# Changing a nanobody against a bacterial 8-oxo-dGTP diphosphatase

Target, a bacterial 8-oxo-dGTP diphosphatase: MTGTTIKAPLAVCAAVIEKEGKVLLTQRPHGKQQGGFWEFPGGKIDPGESPHQSLKRELSEELAIEIEIDSLLETVYYHYDWGSVLIIAYLCRWTAGELAHIEVADHAWATPEQFSGYHILPADQPILDRLRSRYSEKSTKMNRKREKEMSQSTS

Starting nanobody, numbered sequentially along its chain: QVQLQESGGGVVGPGGSLRLACAFSGRISDDLLMAWFRQTPGEERDFVAAILLSGGSTSYGDFVEGRFTITRDNAKNTVNLQMNFLKPEDTADYYCAAISVDPLTPVYLYWGQGTQVTVSS

Backbone model:
């Protein structure tokens, strides 16, 4: 008598939608576990779905918007009392639709500086940290470009 | 479609070190997240470490506390887990796993057969 089966983590996709230097956060419905907490939109990958199919479905169901995945941003392994979750976070673009609160309580567009103002799910914290690093890198590259352009224009 | 083979397990005293290796082969056209998990008899498996093959970003389970390092060698299709300052609590079967993270294909999870690590006091 041996329980030798290795339990696989639950695969979850998260969409990091960027607009004008901000990312989209959504608030969990008050009737769900951890209601009122903020997170990146997305959800469990259904059997046979790709991350693209999963995120298109979830964003349509939650917000009535269409998105496209640009690239992988971050992966997070998180352990809950009931099991483990692998969160795969993708950078996404909002391509169509009018944002509506269908399965979310609210939404917000936030800069990295504003993240501390939201009660964000602990499992999403590594994604927030990656975004802080990403936006710091973008700011540094922009400053270097302006310095190069100024030096060329003054010569 | 991905085949995984772990090696490097064994017996070591407390405070010792071991280096696990996971060789992977098969269809490696997609980006993969390579990971190590461990399991003791009668308990849930624990996440140990993961590395993204395309960018090399890493993550570690809380209990690792800087003692383990995951690295990759994409040219040799291997990932390694350097384990330092081993404790009796680290005694477990260690499994390599590969997770496809390509956005346009279904997510698949592949497991190796495991390699035993024993830290005897």
């Amino acid at each position: 008598m041996t329980g030798t089966t290795i339990k696989a983590p639950l695969a979850v996709c998260a969409a990091v939608i960027e607009k004008e230097g901000k990312v989209l956060l959504t608030q969990r419905p008050h009737g769900k576990q951890q209601g009122g907490f903020w997170e990146f939109p997305g959800g469990k990958i259904d059997p046979g779905e790709s991350p693209h199919q999963s995120l298109k479905r979830e964003l349509s169901e939650e917000l009535a918007i269409e998105i496209e995945i640009d690239s992988l941003l971050e992966t997070v392994y998180y352990h809950y009392d009931w099991g483990s979750v692998l969160i795969i976070a993708y950078l996404c673009r909002w391509t169509a639709g009018e944002l509506a609160h269908i399965e979310v309580a609210d939404h917000a567009w936030a800069t990295p500086e504003q993240f501390s103002g939201y009660h964000i799910l602990p499992a999403d914290q590594p994604i927030l940290d990656r975004l802080r690093s990403r936006y710091s890198e973008k700011s540094t590259k922009m400053n270097r470009k302006r310095e190069k352009e100024m030096s060329q224009s003054t010569s | 479609q991905v085949q995984l083979q772990e090696s490097g397990g064994g017996v070591v005293g407390p405070g010792g070190s071991l280096r696990l290796a996971c060789a992977f082969s098969g269809r490696i056209s997609d980006d993969l997240l390579m990971a190590w998990f461990r399991q003791t008899p009668g308990e849930e498996r624990d996440f140990v470490a993961a590395i993204l093959l395309s960018g090399g970003s890493t993550s570690y389970g809380d209990f690792v506390e800087g003692r383990f390092t995951i690295t990759r060698d994409n040219a040799k299709n291997t990932v390694n887990l350097q384990m330092n300052f081993l404790k009796p609590e680290d005694t477990a079967d260690y499994y390599c796993a590969a997770i496809s993270v390509d956005p346009l294909t279904p997510v698949y999870l592949y497991w190796g057969q495991g390699t035993q690590v024993t830290v005897s006091s």

Every structure and binding outcome described here was computed rather than measured.

## Val101Ser

Val101, in the binder's CDR3 loop, lay against the target's Ile88 and made a backbone hydrogen bond to Tyr90. Replacing it with serine amounted to a large downgrade in predicted binding. No reliable bound arrangement emerged, probably because a small, polar side chain could not cover the nonpolar surface of Ile88. The starting design was kept.

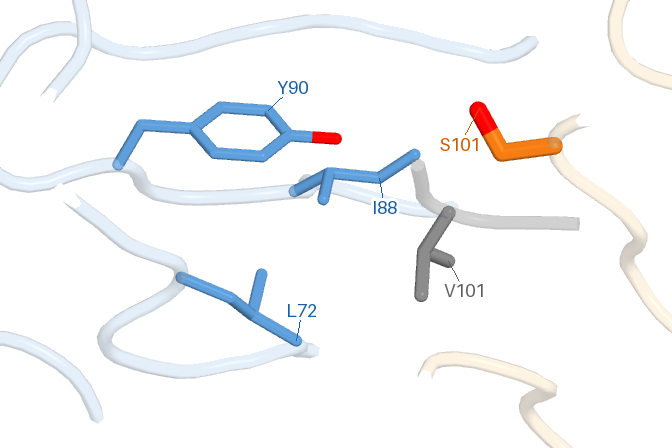
Val101Ser laid onto the earlier pose near Leu72, Ile88 and Tyr90, with the old side chain in gray, the new one in orange and target residues in blue. Dashes in these pictures mark polar contacts in a single prediction; the text follows the consensus of the predictions, so the two can differ.

## Thr105Tyr

Thr105 of CDR3 only grazed the target's Ser50 and Pro51. With tyrosine there, the binder was predicted to be comparable to the best design so far. The ring made the same faint contacts, suggesting that there was room for bulk but little to gain from it. The change was not retained.

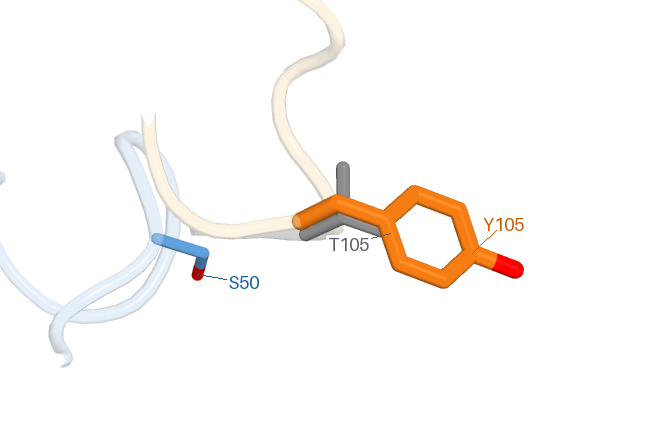
Thr105Tyr beside the target's Ser50.

## Pro106Glu

The next CDR3 residue, Pro106, rested on Gly48 in a target loop. The Pro106Glu variant showed greatly reduced binding in the prediction and was dropped. It could not be placed on the target with confidence. Proline's compact ring restricts the backbone, and a long, flexible replacement may have let CDR3 lose its shape.

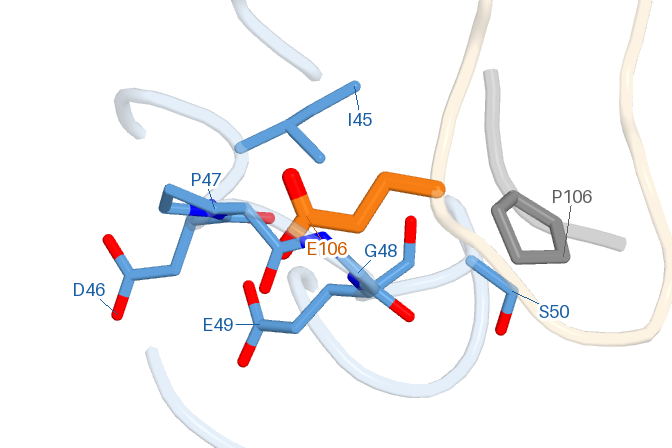
Pro106Glu laid onto the earlier pose beside target residues Ile45 to Ser50.

## Leu33Thr and Leu104Pro

Leu33 in CDR1 contacted the target's Thr75 and Leu86, while Leu104 in CDR3 leaned on His52. Once threonine and proline replaced them, respectively, the nanobody became a much weaker predicted binder, with no dependable pose. Lost nonpolar contact or a distorted CDR3 could have been responsible, but the two effects could not be separated. Both leucines stayed.

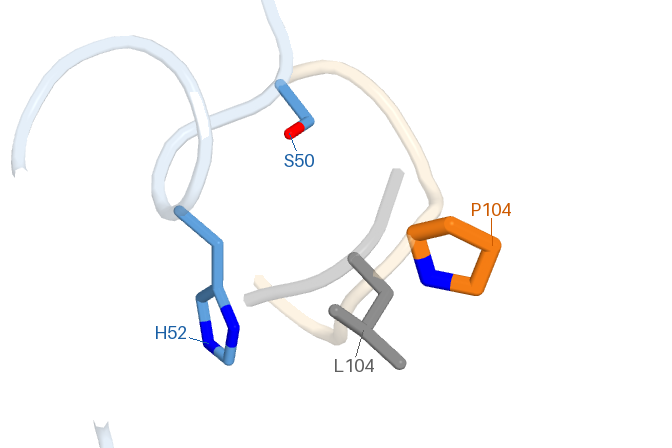
Leu104Pro near the target's Ser50 and His52.

## Asp102Glu and Leu109Val

Within CDR3, Asp102 brushed the target's Pro51 and Tyr90, and Leu109 sat against Ala8. Lengthening the first to glutamate and shortening the second to valine was a downgrade to modelled binding. Both new residues kept the same partners, so the contacts did not explain the decline. Neither change was adopted.

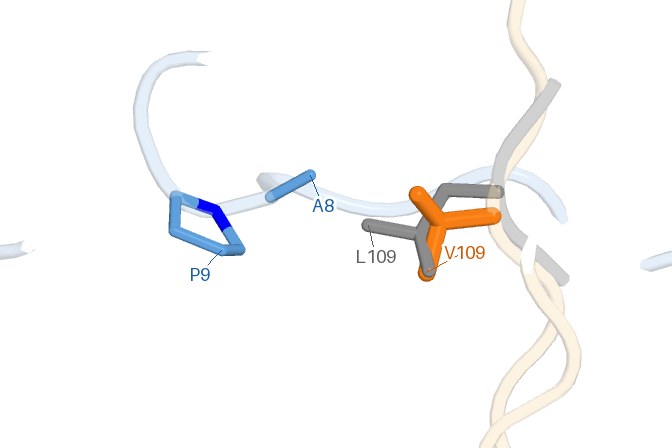
Leu109Val near the target's Ala8 and Pro9.

## Pro103Ala and Val107Ala

Pro103 in CDR3 made backbone hydrogen bonds to the target's Ser50 and His52 and nestled against Ile69 and Tyr90. The binder's Val107 lay on Ile45 and Pro51. With alanine at both positions, the binder was predicted to be far weaker than the best design so far. It had no credible pose, perhaps because too much nonpolar contact had been removed, and was set aside.

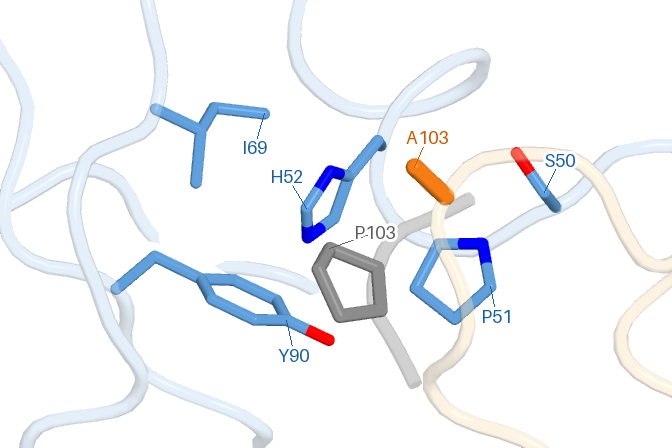
Pro103Ala among the target's Ser50, Pro51, His52, Ile69 and Tyr90.

## Pro103Ala

This design changed only Pro103, the partner of the target's Ser50, His52, Ile69 and Tyr90. The Pro103Ala variant showed essentially unchanged predicted binding and was not carried forward. Alanine preserved both backbone hydrogen bonds and the packing, although the binder's Pro106 lost contact with Gly48. The preceding loss therefore pointed to Val107Ala, either alone or through the combination.

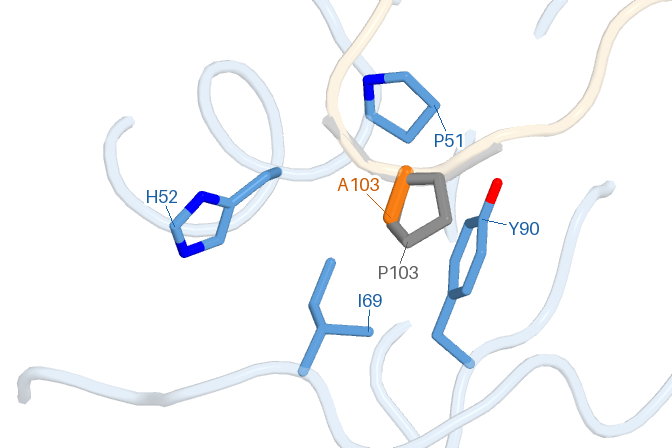
Pro103Ala near the target's Pro51, His52, Ile69 and Tyr90.

## Pro106Leu

Pro106, which rested on the target's Gly48, was next changed to leucine. Once leucine was introduced, the nanobody became a far weaker binder in the model, lacking any well-defined pose. A nonpolar replacement had fared as poorly as a charged one, suggesting that proline's shape mattered more than its hydrophobicity. Proline remained.

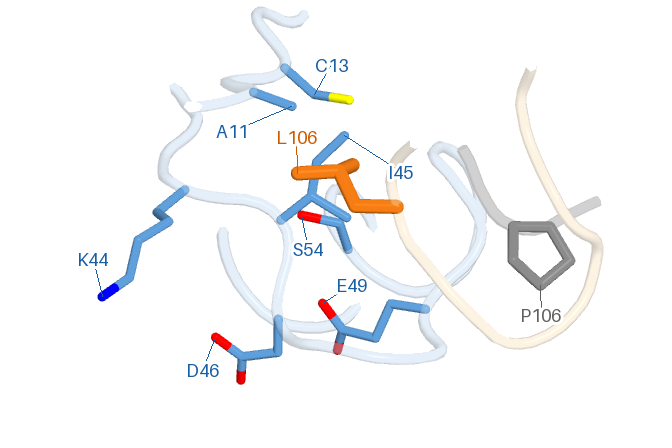
Pro106Leu laid onto the earlier pose near the target's Lys44, Ile45, Asp46 and Glu49.

## Thr105Val

Thr105, at the fringe of the target's Ser50 and Pro51, was changed to valine, exchanging a hydroxyl for a methyl group. This was an upgrade to predicted binding, and the variant became the best design so far. Valine made equally light contact, leaving the gain unexplained by the interface. A branched, fully nonpolar side chain may have suited the loop's own conformation.

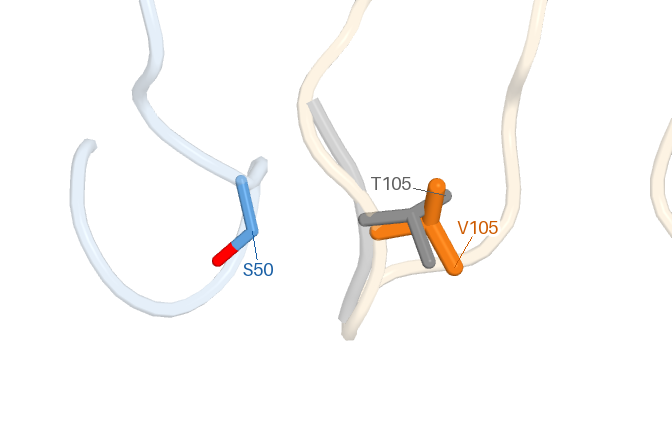
Thr105Val next to the target's Ser50.

## Asp102Leu and Pro103Gly

Asp102, which skimmed the target's Pro51 and Tyr90, became leucine, and Pro103, which engaged Ser50, His52, Ile69 and Tyr90, became glycine. The binder with both changes was computed to be much weaker than the best design so far and was discarded. Its placement was uncertain. Glycine lacks even alanine's methyl group and may have loosened the loop, but losing the aspartate could also have mattered.

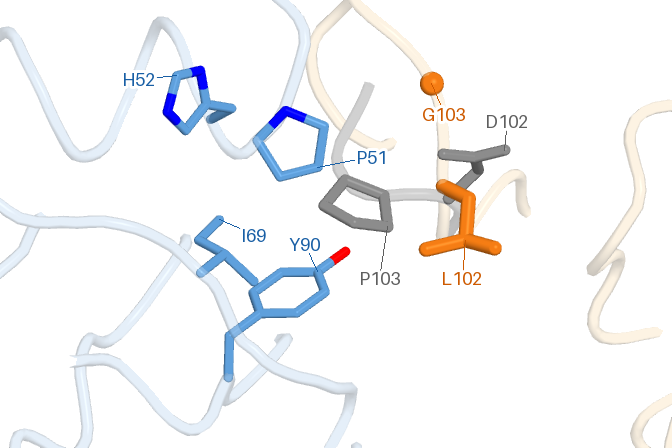
Asp102Leu and Pro103Gly laid onto the earlier pose near the target's Pro51, His52, Ile69 and Tyr90.

## Val105Ala

The binder's Val105, in slight contact with the target's Ser50 and Pro51, was trimmed to alanine. This variant showed reduced binding in the prediction, so valine was kept. Alanine still grazed both residues, but neighboring Pro106 lost its contact with Gly48. That contact had disappeared before without penalty, so an effect on the loop's conformation was the more plausible explanation.

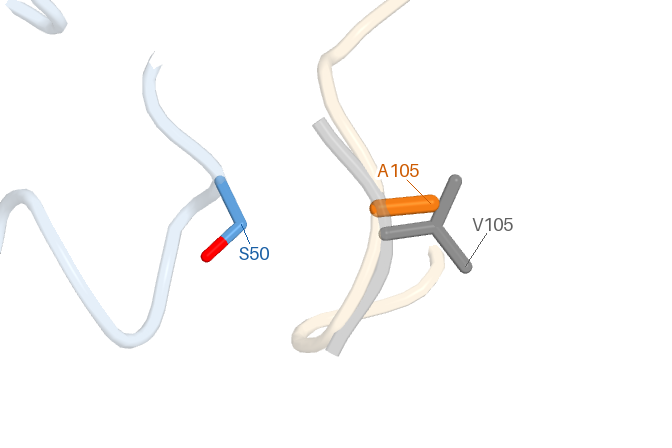
Val105Ala beside the target's Ser50.

## Val107Arg

In the best design so far, Val107 packed against the target's Ile45 and Pro51 and shared a backbone hydrogen bond with Glu49. Once arginine was introduced, the nanobody became a much weaker predicted binder. No convincing complex formed, probably because a long, charged side chain was ill suited to this nonpolar site. The change was rejected.

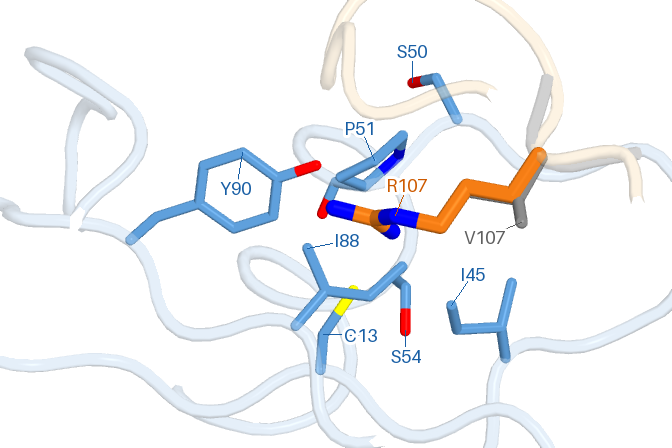
Val107Arg laid onto the earlier pose near the target's Ile45, Pro51, Ile88 and Tyr90.

## Asp102Phe and Tyr108Ile

Asp102 lay at the edge of the target's Pro51 and Tyr90, while Tyr108, also in CDR3, had no lasting target contact. Changing them to phenylalanine and isoleucine, respectively, was a severe downgrade to computed binding, and neither change was kept. The pose became unreliable. The original contacts offered little explanation, though either residue may have supported the fold of CDR3.

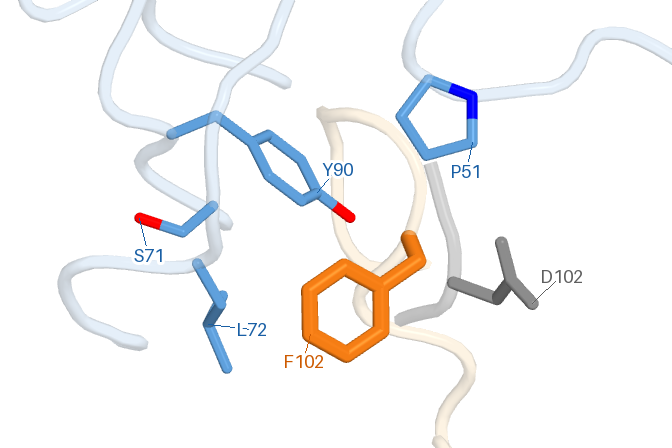
Asp102Phe laid onto the earlier pose near the target's Pro51, Ser71, Leu72 and Tyr90.

## Ser54Leu and Gly55Thr

Neither Ser54 nor Gly55, both in CDR2, made consistent contact with the target. With leucine at 54 and threonine at 55, the binder was predicted to be stronger and became the best design so far.

The pose shifted. Leu54 settled against the target's Leu72, and Thr55 lightly touched Leu73, Glu74 and Arg130. The binder's Leu52 gained contacts with Glu74 and Thr75, and its Ser57 formed a hydrogen bond to Glu74, while Pro106 left Gly48. Fuller engagement of CDR2 with this target strand probably explained the gain, which belonged to the two changes together.

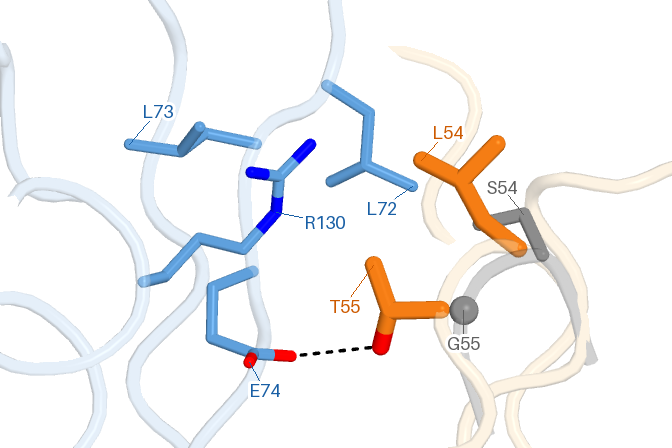
Ser54Leu and Gly55Thr near the target's Leu72, Leu73, Glu74 and Arg130, with the old binder laid onto the new pose.

## Ser59Arg and Val105Thr

Ser59 in CDR2, which grazed the target's Tyr77, became arginine, and Val105, beside Ser50 and Pro51, reverted to threonine. The variant showed sharply reduced predicted binding and was dropped.

Thr105 kept the same faint contacts, but the pose moved and Arg59 only brushed the target's Pro126. The binder's Leu33 parted from Leu86, and its Leu52 from Glu74 and Thr75. Arginine's bulk may have displaced this face, although the reversion also undid an earlier gain.

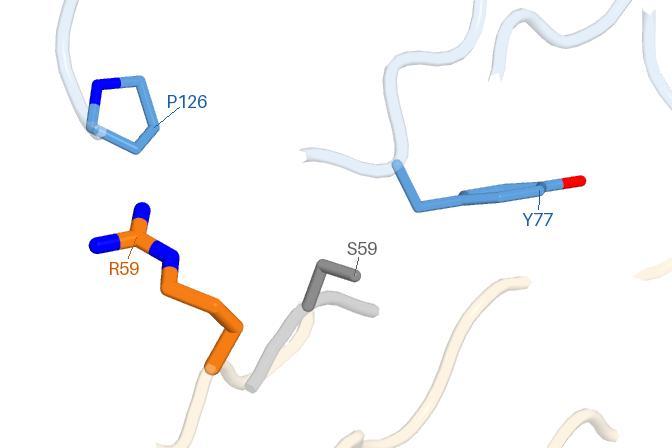
Ser59Arg with the target's Tyr77 and Pro126.

## Leu33Asn

Leu33 of CDR1, now lying against the target's Leu86, was changed to the similarly sized but polar asparagine. Once this change was introduced, the nanobody became a weaker binder in the model. Asn33 formed a hydrogen bond to Thr75 in place of the Leu86 contact, the pose shifted, and the binder's Leu52 lost Glu74 and Thr75. The new bond apparently did not repay the lost packing, and leucine stayed.

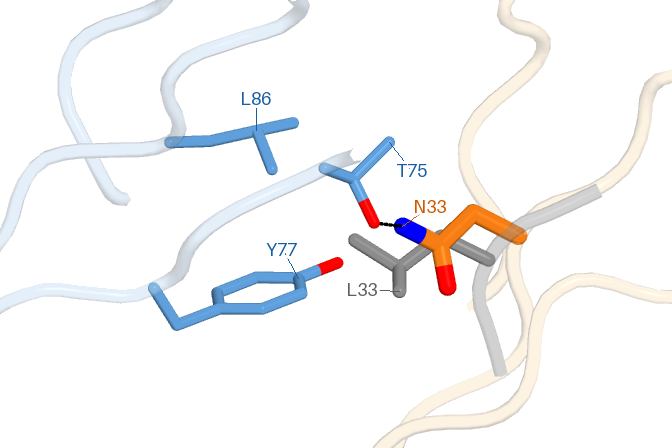
Leu33Asn near the target's Thr75, Tyr77 and Leu86.

## Pro106Trp

In the best design so far, Pro106 rested on the target's Glu49. Replacing it with tryptophan was a large downgrade to predicted binding. Trp106 lay against Gly48 instead, and the binder's Leu33 lost contact with Leu86. As with glutamate and leucine, giving up the compact, constrained ring probably disturbed the fit. Proline was again retained.

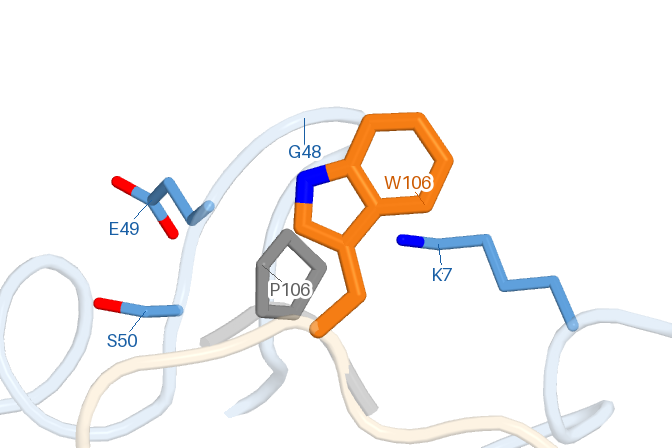
Pro106Trp near the target's Lys7, Gly48, Glu49 and Ser50.

## Val107Ile

Since the CDR2 changes, Val107 had only lightly touched the target's Ile45, Pro51 and Ile88. With isoleucine there, the binder was predicted to be stronger than the best design so far, and the change was kept. Ile107 packed against all three residues, and the binder's Ser59 gained a hydrogen bond to the backbone of Tyr77. One extra carbon probably filled the site while preserving valine's branched, nonpolar character.

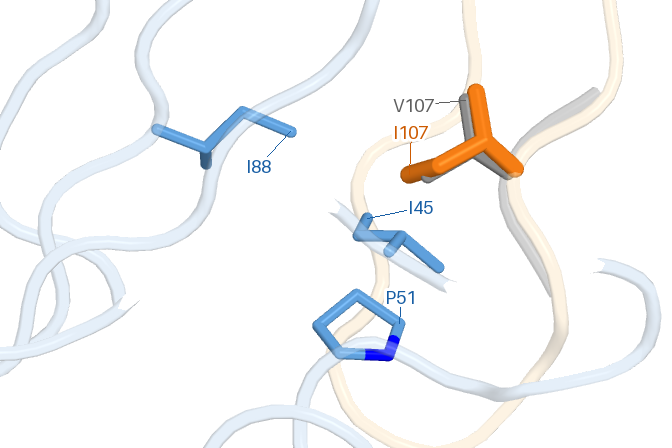
Val107Ile among the target's Ile45, Pro51 and Ile88.

## Ser54Leu, Gly55Thr, Thr105Val and Val107Ile together

The Val107Ile design was the best overall. It carried these four changes, had a confidently modelled interface, and was predicted to bind far better than the starting nanobody.

Final sequence: QVQLQESGGGVVGPGGSLRLACAFSGRISDDLLMAWFRQTPGEERDFVAAILLLTGSTSYGDFVEGRFTITRDNAKNTVNLQMNFLKPEDTADYYCAAISVDPLVPIYLYWGQGTQVTVSS

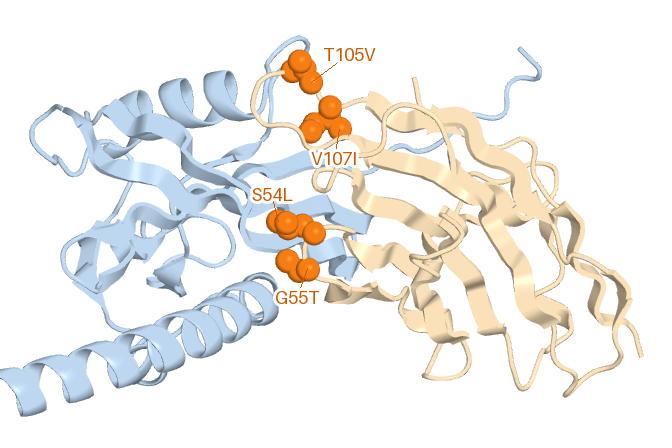
The final complex, with the target in pale blue, the binder in pale orange and the four changed side chains as orange spheres.

## What the target wants from a binder

The predictions favored a CDR3 with closely fitting nonpolar side chains: valine at 101 against the target's Leu72 and Ile88, and isoleucine at 107 against Ile45, Pro51 and Ile88. Position 103 supplied backbone hydrogen bonds to Ser50 and His52 and accepted proline or alanine, with Leu104 alongside on His52. Proline at 106 and valine at 105 were preferred, probably for the loop's shape.

Along the target's strands, the predictions favored leucine at binder position 33 against Leu86, and leucines at 52 and 54 against Leu72. Small hydroxyl-bearing residues supplied the final design's hydrogen bonds there, from Thr55 and Ser57 to Glu74 and from Ser59 to the Tyr77 backbone. The binder's framework also took part, though it was never varied: Phe37 and Phe47 met Tyr77, Arg45 and Trp111 met Ile6, and Glu44 formed a salt bridge with Lys7.

The predictions disfavored polar or charged replacements at the nonpolar positions 33, 101 and 107, alanine at 105, and every replacement tried for Pro106. Designs that altered Asp102 or placed arginine at 59 also fared worse, but each contained a second change, so those cautions are less certain.